Mutating a nanobody against an Actinoplanes flavin reductase

The target was this flavin reductase sequence from Actinoplanes: MDGGHRPKRPEWDCAACGRDWPCDPAREELAADTGGGTTLAVLMWTYLEDFALDAGPGPFAGAFDRFIAWTRGGTRGQ

The binder started as this nanobody: QVQLQESGGGLVQPGGSLRLSCAASGDDFSFGAVGWYRQAPGHQRELVAVKFLFILSEYTESVKGRFTISRDNARKMVYLQMNSLKPEDTAVYYCNALRPRDENGRPFKDEYWGQGTQVTVSS

Computed backbone of the complex, before any changes:
Amino acid sequence: MDGGHRPKRPEWDCAACGRDWPCDPAREELAADTGGGTTLAVLMWTYLEDFALDAGPGPFAGAFDRFIAWTRGGTRGQ
Amino acid sequence: QVQLQESGGGLVQPGGSLRLSCAASGDDFSFGAVGWYRQAPGHQRELVAVKFLFILSEYTESVKGRFTISRDNARKMVYLQMNSLKPEDTAVYYCNALRPRDENGRPFKDEYWGQGTQVTVSS
Repeated sequence: MDGGHRPKRPEWDCAACGRDWPCDPAREELAADTGGGTTLAVLMWTYLEDFALDAGPGPFAGAFDRFIAWTRGGTRGQ
Repeated sequence: QVQLQESGGGLVQPGGSLRLSCAASGDDFSFGAVGWYRQAPGHQRELVAVKFLFILSEYTESVKGRFTISRDNARKMVYLQMNSLKPEDTAVYYCNALRPRDENGRPFKDEYWGQGTQVTVSS
């Protein structure tokens, strides 16, 4: 089974639910797996780099909110 | 197994410059994130700068415009150019290398630290 909320590249839709990855379940799993904080932020920057390379010259501002912004506020203390 | 060794620290006057180097030794250098952290006495270790594998870099706000991180994968080196140094930059600086994902792209933490190099900014 290909379970789990993982990105399908190069579109970066979630393989499980079809929403933009990271979807809410993926964000919860990533925060739990890393313990949050700087480790989570650095991990998400590495995914953003792959996304940027797949997307080419596209709107980067939306990508920051999608990949990074949520790591700073909603996952503290995990 | 990877070993990291920092160099380039020292005493410098406010407004001065230093360049930190981090040499990696071991089997490989395919880290998705390499960077510099610092710790001043009585403070928690904080991220200063991180260089990702391809195009991205990120800096803590207090050093933006003054510090520049770079990496040389062929020589297995990471550098931090520190300009316009301030007394509040005084700290032990640690090199860090992180492989935050496994070969399947899933979260994984393979992390290495250097021993640290002292930077002191004082009149």

The site lay mostly on the target's helices. The binder's CDR2 loop covered target W45, T46 and L53 and offered backbone hydrogen bonds to target E49. Its CDR3 loop reached across target V42, L43, Y47 and D50 toward D33 and R6. Residues are numbered sequentially along each chain, not by an antibody scheme.

All structures and binding outcomes here were computed, not measured. Each round mutated the best design so far, the incumbent, and was judged against it.

Round one tried F52→V/R101→F, and predicted binding diminished. Binder F52 had rested on target W45 and T46, while binder R101 had hydrogen-bonded to T46 and formed a salt bridge with D50. The variant could not be placed reliably, but valine offers less surface, and phenylalanine can make neither polar interaction.

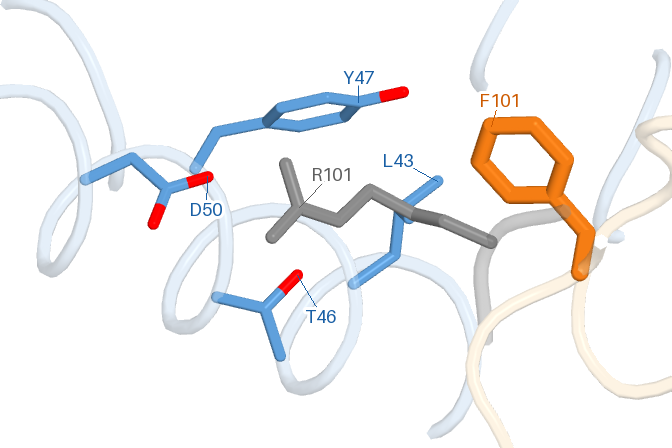
R101→F overlaid on the earlier pose near target L43, T46, Y47 and D50, with the old side chain gray, the new orange and the target blue. Only one of the repeated predictions is pictured each time, with dashes for its possible hydrogen bonds; some don't hold up in repeat predictions, and the text doesn't count them.

With L98→Y/R101→F in round two, the complex was predicted to form less readily. Binder L98 had touched target V42. No dependable pose emerged, so crowding by tyrosine and loss of the arginine's salt bridge both remained possible causes.

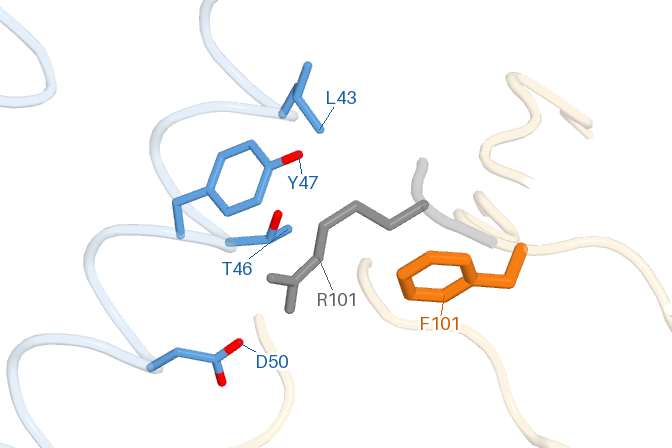
R101→F laid onto the earlier pose beside target L43, T46, Y47 and D50.

Round three's variant, R101→A/P107→S, was modelled as a weaker binder than the incumbent. Binder P107 had lain against target L30, D33 and L43. The new arrangement was uncertain, though both mutations plausibly removed packing, and serine may have loosened the loop.

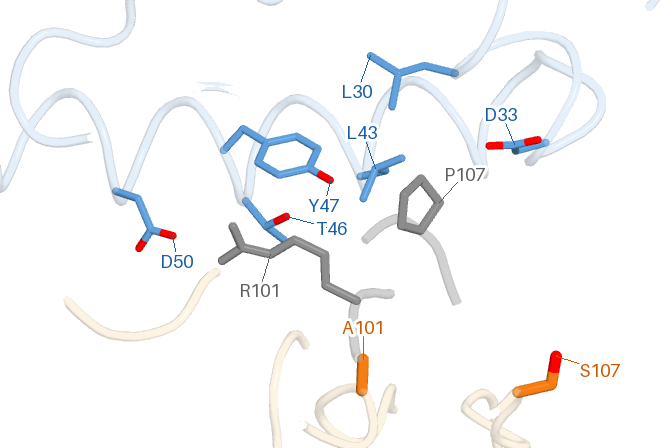
R101→A/P107→S on the earlier pose, with target L30, D33, L43 and D50.

When the binder carried F54→L/L56→A in round four, its predicted affinity held roughly steady, and the incumbent stayed. Binder F54 had covered target E49 and L53, and binder L56 had met W45, L48 and E49. Their backbone hydrogen bonds to E49 might have survived with smaller side chains, but no trustworthy pose confirmed that.

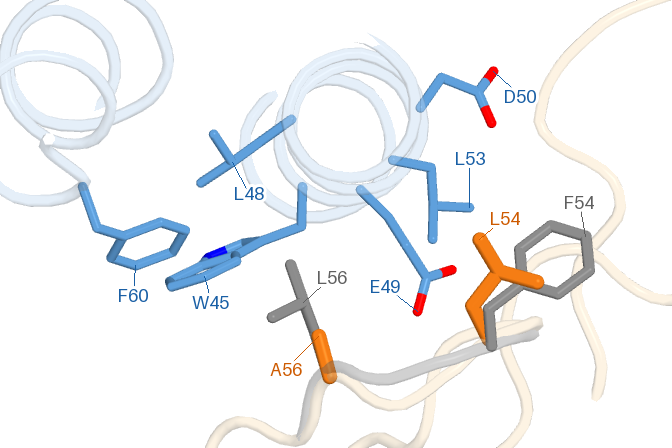
F54→L/L56→A on the earlier pose, with target W45, L48, E49 and L53.

In round five, the computed effect of P100→L/R101→L was a reduction in binding. Both original residues had pressed on target L43 and T46. The variant's position was unresolved, but the leucines presumably could not replace proline's rigidity, arginine's charge, or both.

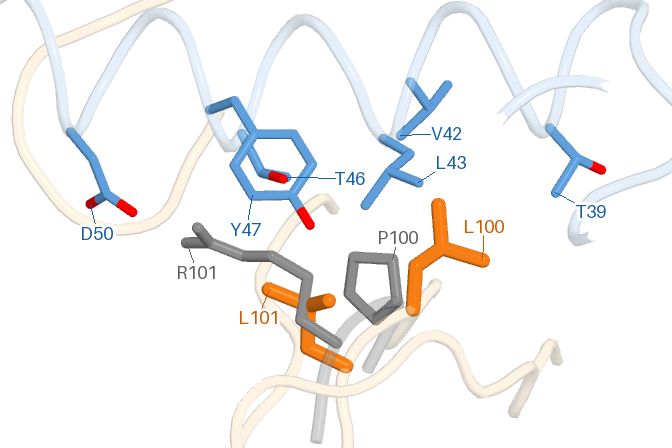
P100→L/R101→L beside target L43, T46, Y47 and D50.

Round six brought G105→L/P107→G, and predicted binding declined. The backbone of binder G105 had hydrogen-bonded to target Y47. Glycine and proline often shape turns, so replacing them may have distorted this one, although the model settled on no clear placement.

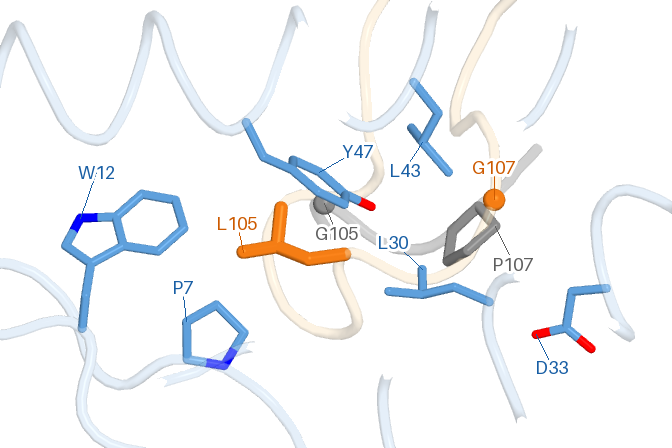
G105→L/P107→G near target L30, D33, L43 and Y47.

After L53→I/I55→F in round seven, the complex was expected to form about as readily, and the incumbent remained. Both positions kept their backbone hydrogen bonds to target E49, and binder F55 leaned on target E49 and L53 as isoleucine had. These hydrophobic exchanges apparently added little.

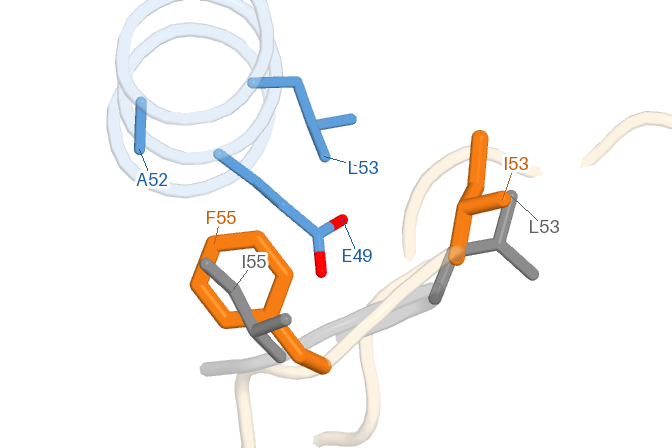
L53→I/I55→F beside target E49, A52 and L53.

The F54→T/P100→F variant of round eight was a weaker binder in the prediction, with no reliable geometry. Threonine may have covered target L53 poorly, or phenylalanine may have been too bulky for proline's place against target L43 and T46.

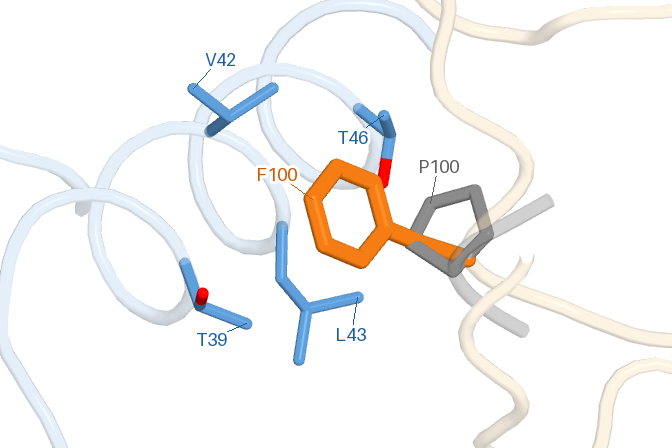
P100→F near target T39, V42, L43 and T46.

With F52→R/F54→W in round nine, computed affinity fell. A charge replaced the aromatic ring beside target W45, and a larger ring replaced the one beside target L53. Either could have fitted badly, but the new contacts could not be established.

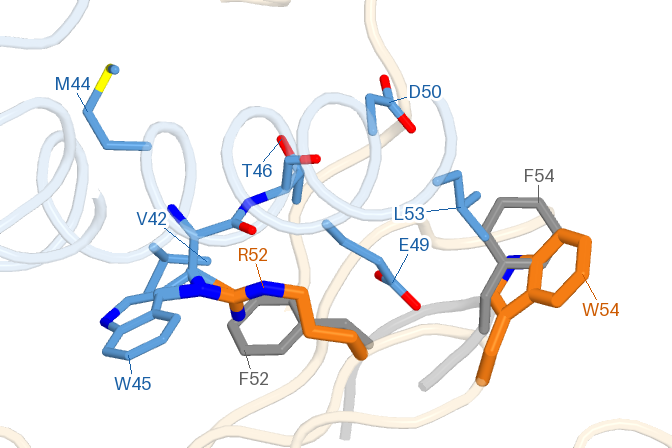
F52→R/F54→W among target W45, T46, E49 and L53.

In round ten, the predicted effect of E58→D/R101→L was a loss in binding. Binder E58 had rested against target W45, which the shorter aspartate might not reach, though the pose was uncertain. Every variant lacking binder R101 had now fared worse, suggesting that it mattered, although it was never mutated alone.

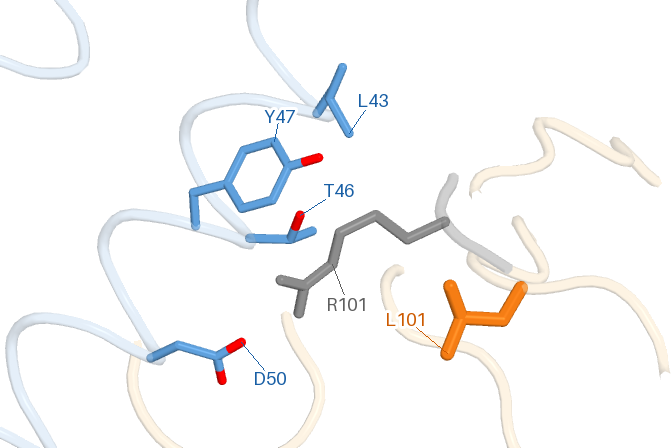
R101→L on the earlier pose, with target L43, T46, Y47 and D50.

Round eleven tried G32→H/N104→S, and predicted binding was enhanced, making this the incumbent. Binder S104 gained a backbone hydrogen bond to target R6, where asparagine had made no lasting contact. Binder H32, in CDR1, had no steady partner, whereas glycine had grazed target T46. Elsewhere, binder L53 took over packing on T46 from F52 and P100, binder P100 met target V42, and binder Y37 left target T38. Any benefit from histidine was therefore probably indirect.

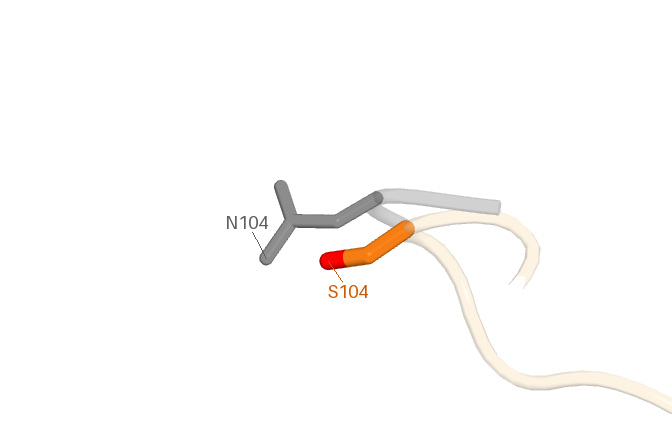
N104→S, with no target residue near enough to draw.

With H32→G/F108→Y in round twelve, the complex was predicted to form less readily than the new incumbent's. Neither ring at binder position 108 held a steady contact. The previous round's packing changes reversed, and binder K109 lost its packing on target T39. That suggested H32 had influenced how the loops sat, without isolating it.

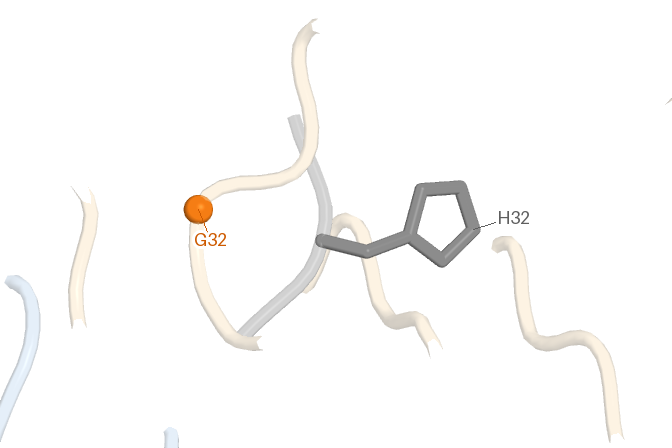
H32→G, with no target residue within drawing range.

Round thirteen's variant, L53→R/K109→Y, was modelled as a far stronger binder and became the incumbent. Binder L53 had offered packing on target T46 and a backbone bond to E49, whereas arginine formed salt bridges with both E49 and D50. Binder K109 had engaged only target T39. Tyrosine spread over D33, T34, T39 and L43 and hydrogen-bonded to the D33 backbone.

The pose shifted too, bringing binder H32 onto target T46 and framework residues Y37 and L47 onto target T38, while binder I55 lost its bond to E49. Matching the acidic pair and covering more helix surface probably outweighed such losses, though the two contributions could not be separated.

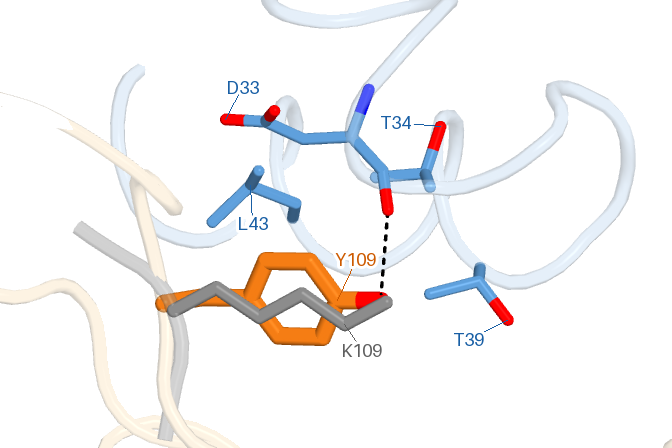
K109→Y with target D33, T34, T39 and L43, the old binder laid onto the new pose.

When the binder carried E103→D/F108→Y in round fourteen, predicted affinity rose, and both mutations were kept. Binder position 103 retained its backbone bond to target R6. In the shifted pose, binder F108 already lay against target R6, E29 and L30. Tyrosine kept those contacts, reached W21, and added hydrogen bonds to E29 and the H5 backbone. Binder R106 also gained a salt bridge to target E29. Unlike in round twelve, the tyrosine had partners within reach, which may explain the different result.

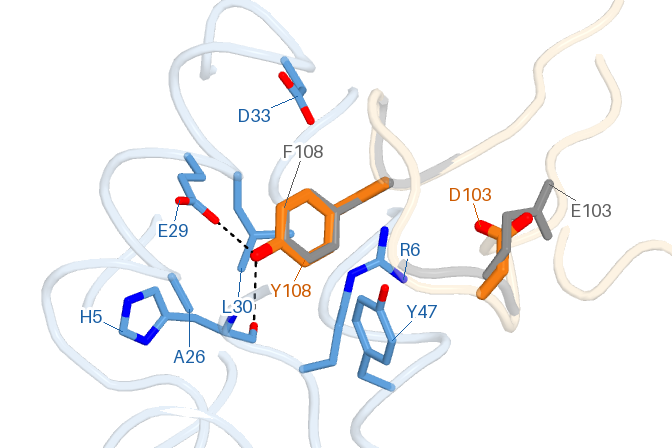
E103→D/F108→Y among target H5, R6, E29, L30 and D33.

In round fifteen, the computed effect of L98→S/S104→Q was a large reduction in binding. Binder L98 had packed against target L43, but serine only brushed V42. Glutamine lost the faint contact of binder S104 with target G4 and R6. The pose moved, and binder R53 lost its salt bridge to target E49, although binder I55 regained contact there. Losing leucine's hydrophobic support may have unsettled the interface.

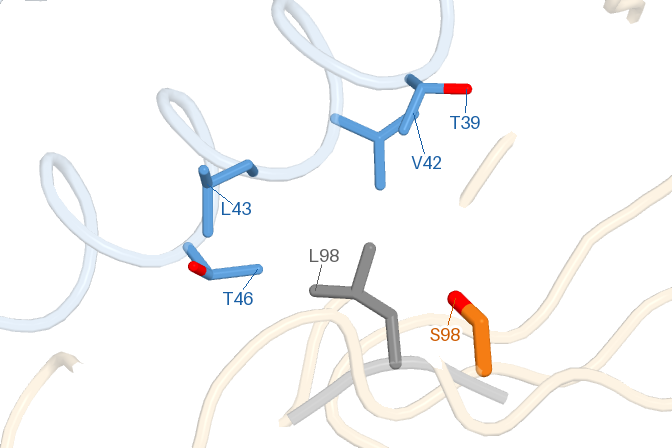
L98→S near target T39, V42, L43 and T46.

Round sixteen introduced S104→Y/E111→Y, and predicted binding diminished. Both original residues had only skimmed the target. Binder Y104 now lay on target R6 and A15, and binder Y111 packed and hydrogen-bonded with target T39, while binder P100 lost target T46. These mostly added contacts did not explain the decline.

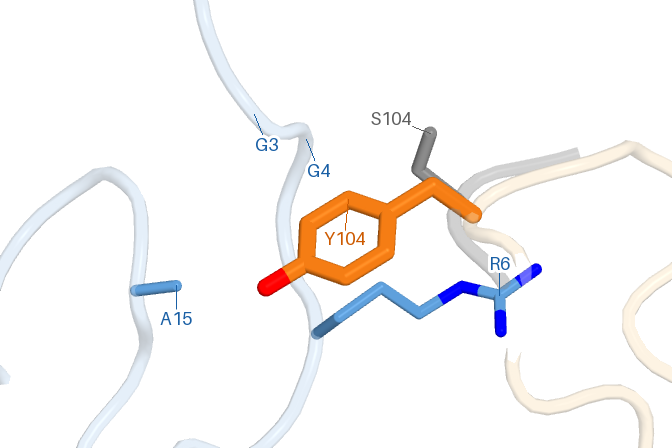
S104→Y beside target G3, G4, R6 and A15.

After H32→G/R106→N in round seventeen, the complex was expected to form far less readily. Binder R106 had formed salt bridges with target E29 and D33, whereas the short, neutral asparagine scarcely reached R6 and D33. Glycine also gave up histidine's packing on target T46. Both losses plausibly contributed.

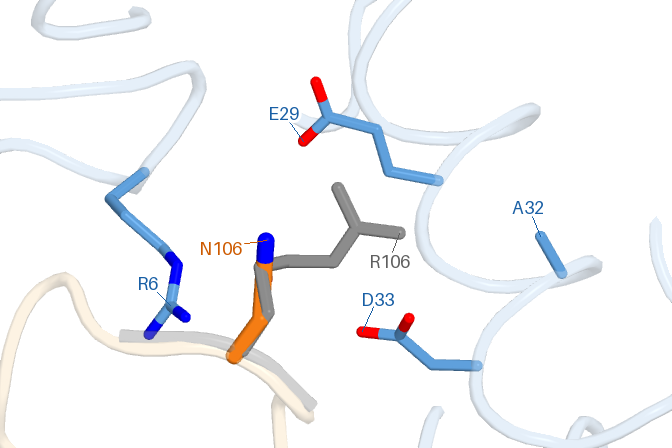
R106→N near target R6, E29, A32 and D33.

The best design overall came from round fourteen and carried G32→H/L53→R/E103→D/N104→S/F108→Y/K109→Y. It was predicted to bind far better than the start, with a confidently modelled interface.

Its sequence was: QVQLQESGGGLVQPGGSLRLSCAASGDDFSFHAVGWYRQAPGHQRELVAVKFRFILSEYTESVKGRFTISRDNARKMVYLQMNSLKPEDTAVYYCNALRPRDDSGRPYYDEYWGQGTQVTVSS

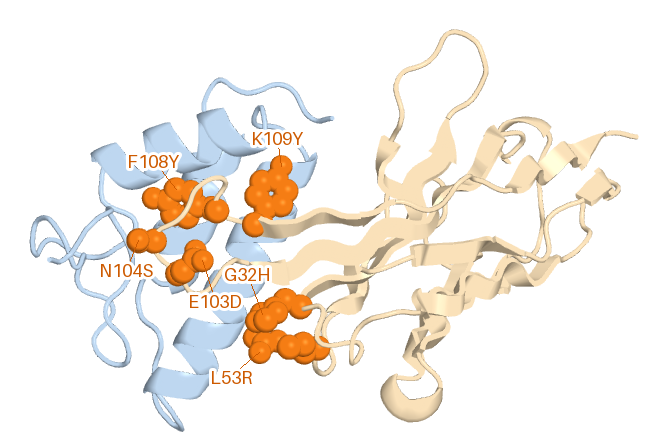
The final complex, with the target pale blue, the binder pale orange and side chains that differ from the start as orange spheres.

So what did this target want? The predictions favored binder arginines at 53 and 106, facing the target's acidic pairs E49 and D50, and E29 and D33. They favored tyrosines at 108 and 109, where the pose let each combine packing with hydrogen bonds to the target backbone. Between these polar anchors, binder F52, L98 and P100 supplied hydrophobic cover for the target helix from V42 to Y47, with H32 against target T46, while the CDR3 backbone held target R6.

The predictions disfavored replacing binder R101, even though its D50 salt bridge had passed to R53 by the end. They also went against disturbing the CDR3 prolines and glycine, giving up F52, L98, H32 or R106, and adding bulk at 104 and 111. Because mutations always came in pairs, each of these preferences remained an inference.